A tryptophan, the only one in its chain, marks the binding site on our target, a CBS domain-containing protein from Catellatospora. The site is mostly helical and mixes hydrophobic side chains with several arginines.

The target sequence: MKAIYATPVPADMRHCAWTRRPVTEVMSSPVLAAPSSVTLDEALQQMLTGGFRHLAIVDEQGCCVGVLAARAVAAAAAGHRSLAELTAAEVLDHEAAVLDSHAVVVDAARLMRSTAVDAVALVDDSGHPVGMLTSSDLIRLIAS

The starting binder, a 64-residue minibinder: SLFKKLLRELKFSFEYMKQLSLFVDFVEAVDKGELTEEEAEKKSKEIKEEMKKIAKKYGIPINI

Backbone model:
């Protein structure tokens, strides 16, 4: 058995490597994006037409400010909110589901729990979206 | 109809997010070395099967 002290993390368990895999190795691409001013009814229309359930939300510079999930749109509708009068900016939480593309799998899992969104947008050093990592991506990872 | 799709999404998300929280607990336990290989394999199968069941129940395609 190899020496266990040669890791940059304080882990002594080398067989846990899949939790430390870079998110870019497991992410979905291309990432679909919309401006923060998109209304929820327009976002819902895009999700239904394209058959996707998550949308990266970007500002005027193309920097990702969060992820809008179909669940958030459905919740707004159930709360008797007008989807045409709500924007993505108005419903995104302060803790955005946005993660540095240099992060690892366990970081993404923690962020999904803390933001209560089953996907995180992955961004480059300039804050531009490069992909999305969904809970389905993570669950597929453990299937082997 | 649109209304039925939104209701299905809410019901799906309620059950799915409960399982996601358990999945995150599992990922963290593996990362910390708190599970044997046998425990991790058993738990991963249970989580994957439950999430497949929820997706099938609500007709939501997830690729797992």
């Amino acid at each position: 058995m190899k020496a266990i002290y040669a890791t940059p993390v304080p882990a002594d368990m080398r067989h846990c490597a899949w939790t430390r895999r870079p998110v870019t190795e497991v992410m979905s691409s291309p990432v679909l994006a919309a401006p923060s001013s998109v209304t929820l009814d327009e976002a819902l229309q895009q999700m239904l037409t394209g058959g996707f359930r998550h949308l990266a939300i970007v500002d005027e510079q193309g920097c990702c400010v969060g992820v809008l999930a179909a669940r958030a749109v459905a919740a707004a509708a159930a709360g008797h909110r007008s989807l045409a009068e709500l924007t993505a900016a108005e419903v995104l939480d302060h803790e955005a589901a946005v993660l540095d593309s240099h992060a690892v799998v366990v970081d993404a899992a923690r962020l999904m729990r803390s933001t209560a969104v089953d996907a995180v947008a992955l961004v480059d050093d300039s804050g531009h979206p490069v992909g999305m990592l969904t809970s389905s991506d993570l669950i597929r990872l453990i299937a082997s | 109809s649109l209304f039925k799709k939104l209701l299905r999404e809410l019901k799906f998300s309620f059950e799915y997010m409960k399982q996601l929280s358990l999945f995150v607990d599992f990922v963290e336990a593996v990362d910390k070395g708190e599970l044997t290989e046998e425990e991790a394999e058993k738990k991963s199968k249970e989580i994957k099967e439950e999430m497949k069941k929820i997706a099938k129940k609500y007709g939501i395609p997830i690729n797992i």

All structures and binding effects here, however plausible, are computed rather than measured. The binder's first helix supplies most of the contacts, helped by a second helix and the tail. Each variant is built on the best design so far, called the template, and compared with it.

D31E+S44A, when placed in the template, leaves predicted binding where it was. The longer E31 keeps the hydrogen bond to target T19 and the salt bridge to target R20, so either acid seems to serve. On the second helix, A44 rests against target A143 instead of I142. The template stays.

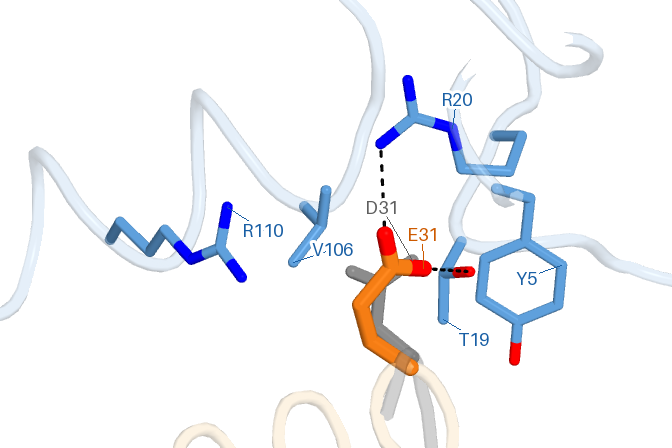
D31E, with the old side chain in gray, the new one in orange, and target residues including T19, R20 and V106 in blue. Dashes in these pictures mark polar contacts in a single prediction; the discussion ignores those that don't recur across predictions.

For the E9Y+F12T+L20A+D31P variant, predicted binding deteriorates sharply. No reliable pose emerges, so we have only the old contacts to reason from. The mutations remove salt bridges to target R53 and R20, shrink two hydrophobic side chains and put a proline in the first helix. Any of these could contribute.

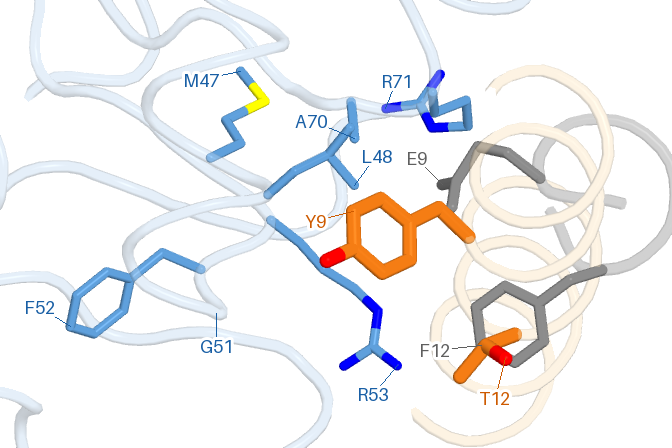
E9Y and F12T, with target residues including R53, A70 and R71.

The binder with F23L+E28I is predicted to outbind the template. L23 keeps the phenylalanine's contacts with target L138, I139 and I142, and adds S135. I28 gives up salt bridges to target R110 and R113 but packs against both, a reminder that an arginine offers a hydrocarbon stem as well as a charge. We cannot divide the credit, and both mutations enter the template.

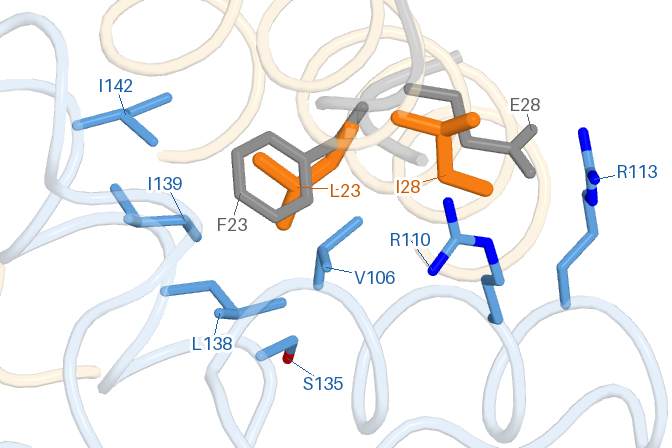
F23L and E28I, with target R110, R113, S135, L138, I139 and I142.

For the E9Q+Y16I+D31E+I60L variant, we'd expect binding to be much weaker than the template's. Q9 still touches target R53, but loses the salt bridge and the packing on target A70, R71 and A74. I16 cannot make the tyrosine's hydrogen bond to target S135. These losses are likelier causes than E31, which keeps its links to target T19 and R20, or L60, at a position that had little contact anyway.

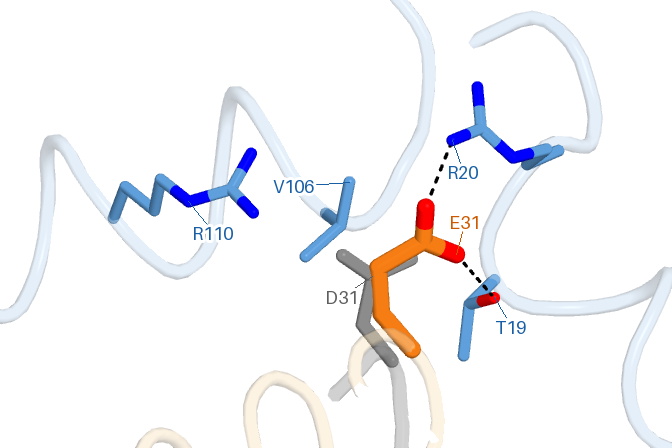
D31E, with target T19, R20, V106 and R110.

E37P+I64E, when placed in the template, leaves modelled binding about the same. P37 gains a contact with target H15, while E64 abandons the isoleucine's packing on target S136, I139 and R140. Either the tip of the tail contributes little or the changes offset each other. Neither mutation is kept.

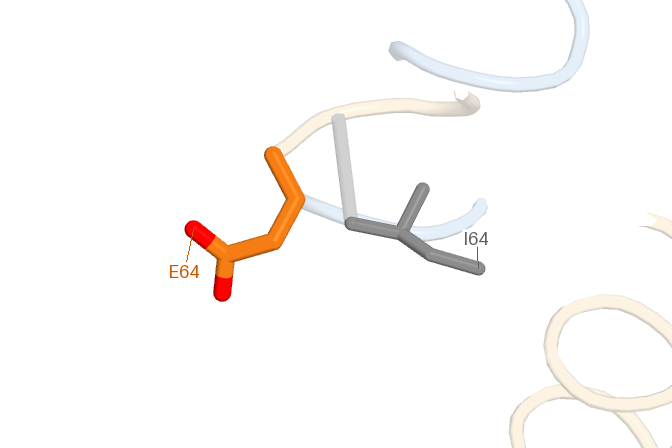
I64E, with the old binder laid onto the new pose and no target residue near enough to draw.

For the E9D+F12Y variant, predicted binding deteriorates. D9 preserves the salt bridge to target R53, and Y12 packs on that arginine as the phenylalanine did. However, aspartate is one methylene shorter than glutamate and no longer packs on target A70, R71 or A74. This suggests that charge alone is not enough at binder position 9.

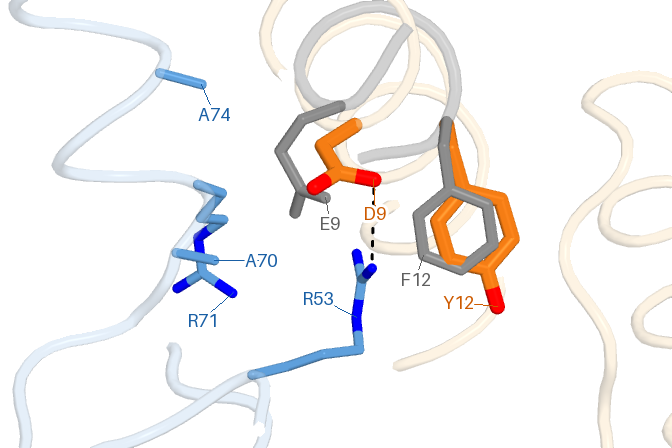
E9D and F12Y, with target R53, A70, R71 and A74.

The binder with L10Q+M17F+I28S+N63S is predicted to underperform the template. Polar Q10 only grazes the target where leucine covered A74 and A75, and little S28 loses the packing on target R110 and R113. F17 keeps the methionine's partners and adds target A116, and S63 still hydrogen-bonds to target R140. The lost hydrophobic packing is the more plausible cause.

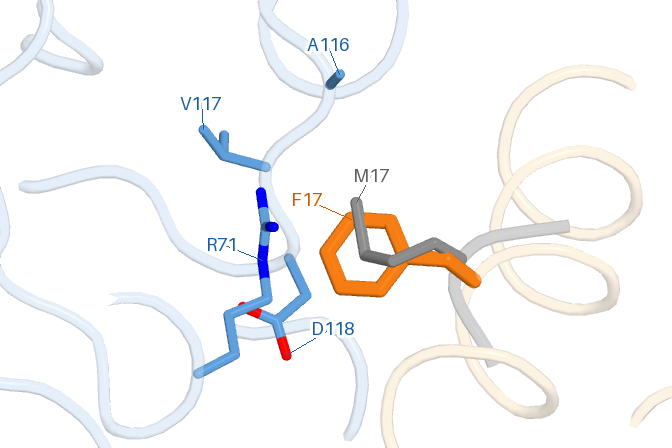
M17F, with target R71, A116, V117 and D118.

For the L6M+F12W+S13K+E37D variant, we'd expect binding to be weaker than the template's. M6 trades target L44 for A77, and bulky W12 loses its hold on target R53. K13 packs on target R71 as the serine did, but brings a positive charge to an arginine. D37 merely brushes target R14. Several neighbors on the first helix change together, so none can be singled out.

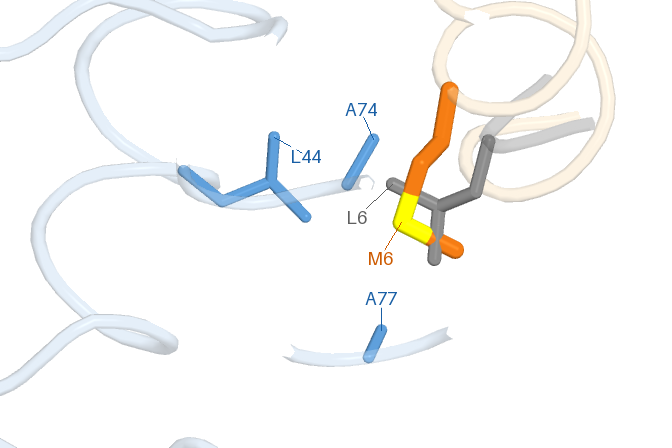
L6M, with target L44, A74 and A77.

L20Y+I28V, when placed in the template, leaves predicted binding where it was. Y20 hydrogen-bonds to the backbone of target V117 and packs on V117, D118 and S135. Meanwhile, binder Y16 and L23 lose contact with that serine, so the gain may be an exchange. V28 still packs on both of the isoleucine's arginine partners. The template is retained.

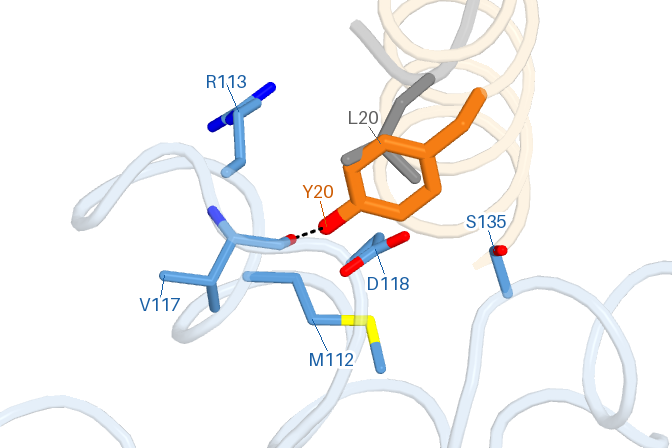
L20Y, with target residues including V117, D118 and S135.

For the F12L+D25N variant, predicted binding persists essentially unchanged. L12 makes only light contact with target R53, and N25 replaces a salt bridge to target R113 with a hydrogen bond. Neither the ring at binder position 12 nor the charge at 25 appears essential, though the template stays as it is.

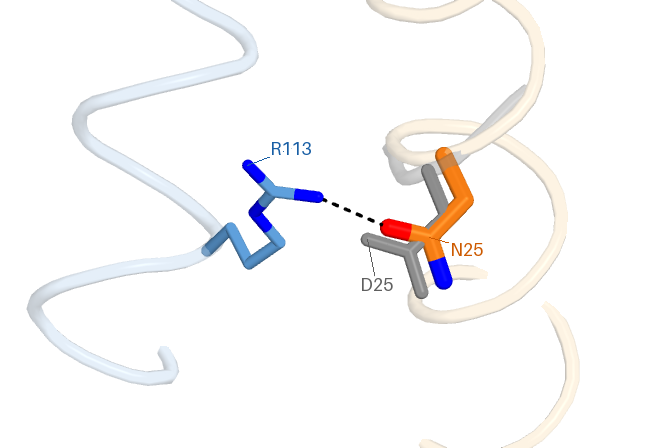
D25N, with target R113.

The binder with E9R+D25N is predicted to underperform the template. R9 puts a positive charge beside target R53, where there was a salt bridge, and loses the packing on target A70, R71 and A74. N25 again hydrogen-bonds to target R113. Since D25N was tolerated in the previous variant, E9R is the likely cause.

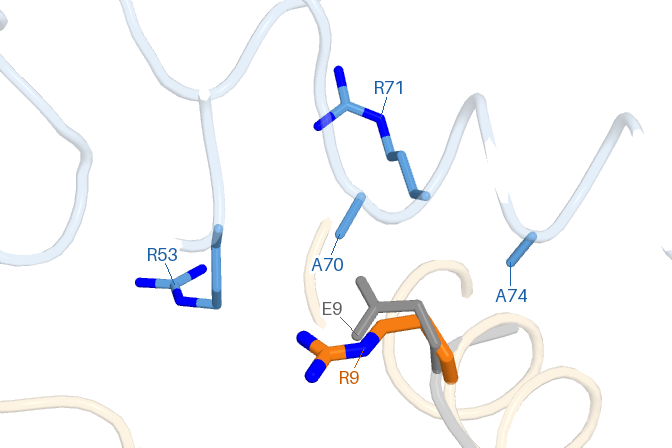
E9R, with target R53, A70, R71 and A74.

For the E9T+S13D variant, we'd expect binding to be weaker than the template's. D13 gains a salt bridge to target R71, but the short, branched T9 keeps only target A74 of the glutamate's partners. A new ion pair evidently does not guarantee a better design.

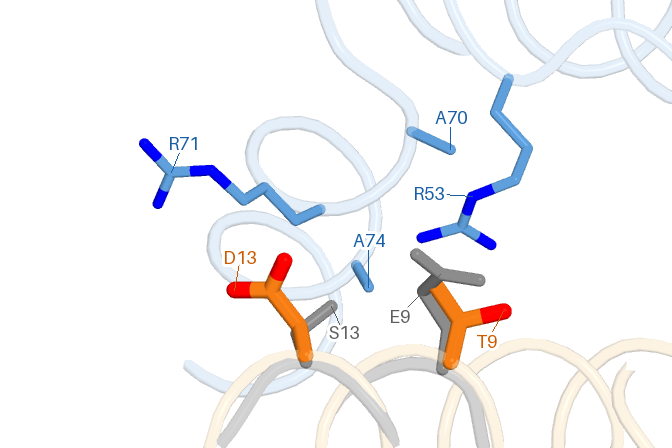
E9T and S13D, with target R53, A70, R71 and A74.

E9K+I64T, when placed in the template, shifts predicted binding very unfavorably. K9 loses all the glutamate's contacts and just grazes target L48, and T64 leaves target S136, I139 and R140. Losing those tail contacts was tolerated earlier, so suspicion falls on the lysine, whose charge is ill suited to target R53 and R71.

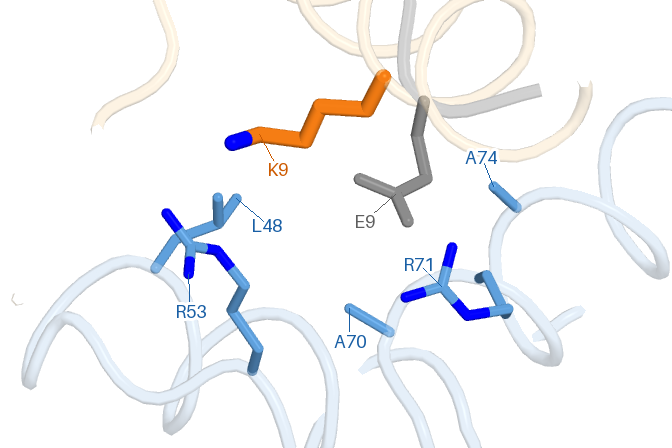
E9K, with target L48, R53, A70, R71 and A74.

For the E9D+L23F+V30W+K48M variant, predicted binding deteriorates sharply. D9 again keeps only its salt bridge, and F23 gives up target S135. W30 adds packing and a hydrogen bond to the backbone of target H15, while M48 keeps the lysine's contacts with target I139 and A143. The shortened acid is again a suspect, but the contacts do not fully explain so large a drop.

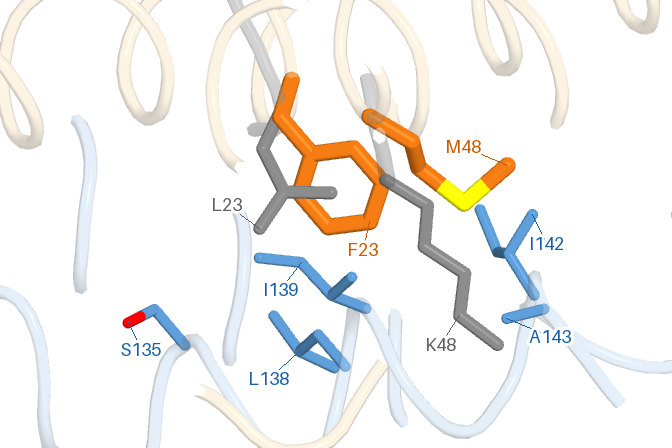
L23F and K48M, with target S135, L138, I139, I142 and A143.

The binder with L10N+M17L+V30I+I60T is predicted to underperform the template by a wide margin. N10 scarcely reaches target A74 and loses A75, much as glutamine did. L17 keeps target R71 but loses V117 and D118. I30 preserves the packing on target W18 and T19, and T60 remains marginal. The damage probably lies at binder positions 10 and 17.

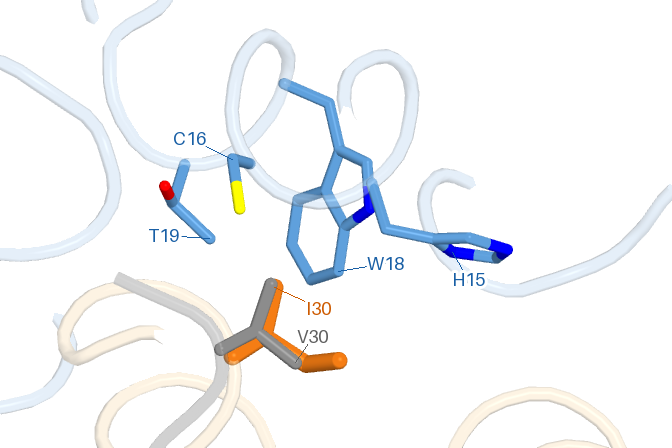
V30I, with target H15, C16, W18 and T19.

For the L2V+E9M+L20N+D25S variant, we'd expect binding to be stronger than the template's. M9 has no salt bridge, but its long, unbranched side chain still packs on target A70 and A74. N20 hydrogen-bonds to target S135 and the backbone of V117, polar groups that leucine could not satisfy. V2 and S25 keep only faint contact with target L44 and R113, respectively. The new hydrogen bonds are an attractive explanation, though no mutation is isolated. All four join the template.

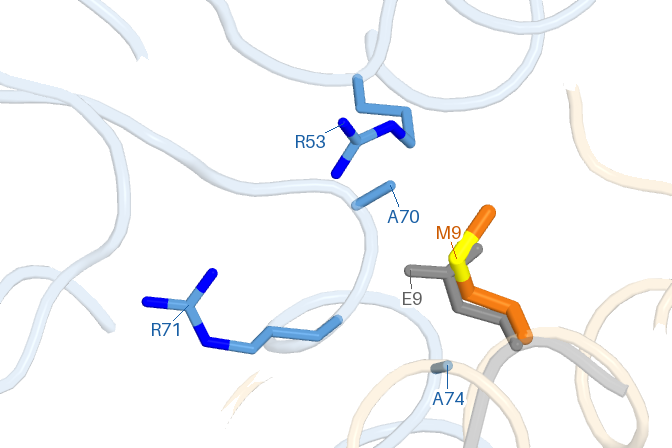
E9M, with target R53, A70, R71 and A74.

F12Y+M17N, when placed in the template, shifts predicted binding very unfavorably. Y12 hardly touches target R53. The short, polar N17 loses target V117 and D118 and only skims R71. Binder M9 and L10 also lose contacts with target A74 and A75, respectively, which suggests that this stretch of helix sits less snugly.

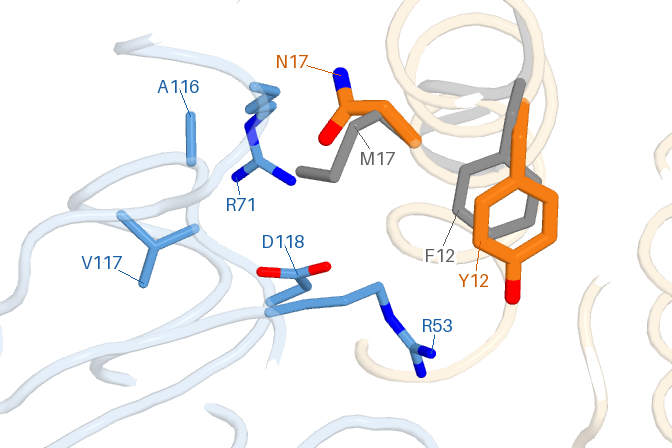
M17N and F12Y, with target R53, R71, A116, V117 and D118.

For the M9E+M51F variant, predicted binding persists about unchanged. E9 restores the salt bridge to target R53 while packing on A70 and A74, and F51 packs on target I139 as the methionine did. Unless the two mutations cancel, glutamate and methionine serve about equally at binder position 9, perhaps because both cover the two alanines. The template stays.

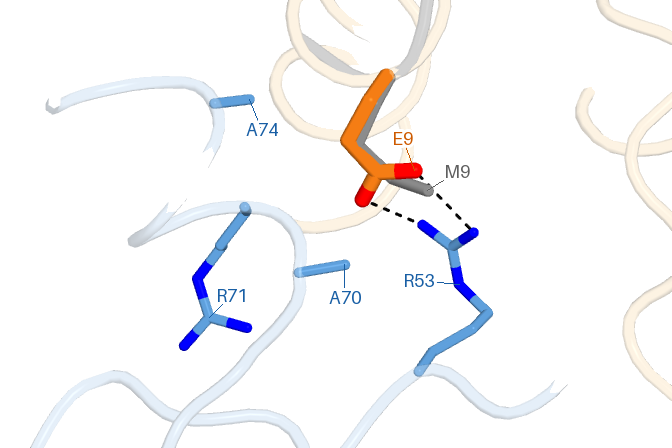
M9E, with target R53, A70, R71 and A74.

The best design overall is therefore the starting binder with L2V+E9M+L20N+F23L+D25S+E28I. It is predicted to bind better than the start, with a confidently modelled interface.

Its sequence: SVFKKLLRMLKFSFEYMKQNSLLVSFVIAVDKGELTEEEAEKKSKEIKEEMKKIAKKYGIPINI

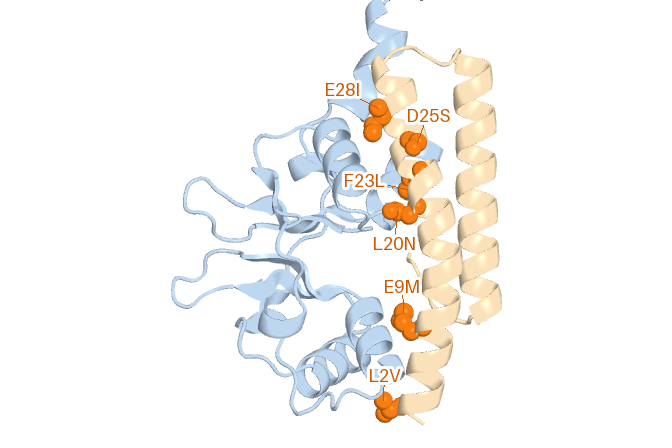
The whole final complex, with the target in pale blue, the binder in pale orange and the side chains that differ from the start as orange spheres.

What does this target want? Since the mutations came in groups, each preference is an inference. The predictions favor hydrophobic cover for target A70, A74 and A75, with leucines at binder positions 6 and 10 and a methionine or glutamate at 9. In the middle of the first helix, they favor binder Y16 against target D118 and S135, M17 spanning target R71, V117 and D118, and a hydrogen-bonding asparagine at 20.

Further along, they favor leucine at binder position 23 against target L138 and I139, and isoleucine or valine at 28 against target R110 and R113. Binder F26, V27 and V30 pack on target W18, and an acid at 31 engages target T19 and R20. The second helix and tail add contacts around target I139, though the tail's tip seems dispensable, as does the charge at binder position 25.

The predictions disfavor positive or short side chains at binder position 9, polar ones at 10, and residues at 17 that lose the methionine's reach. Despite this target's many arginines, a salt bridge seems a poor trade for lost packing.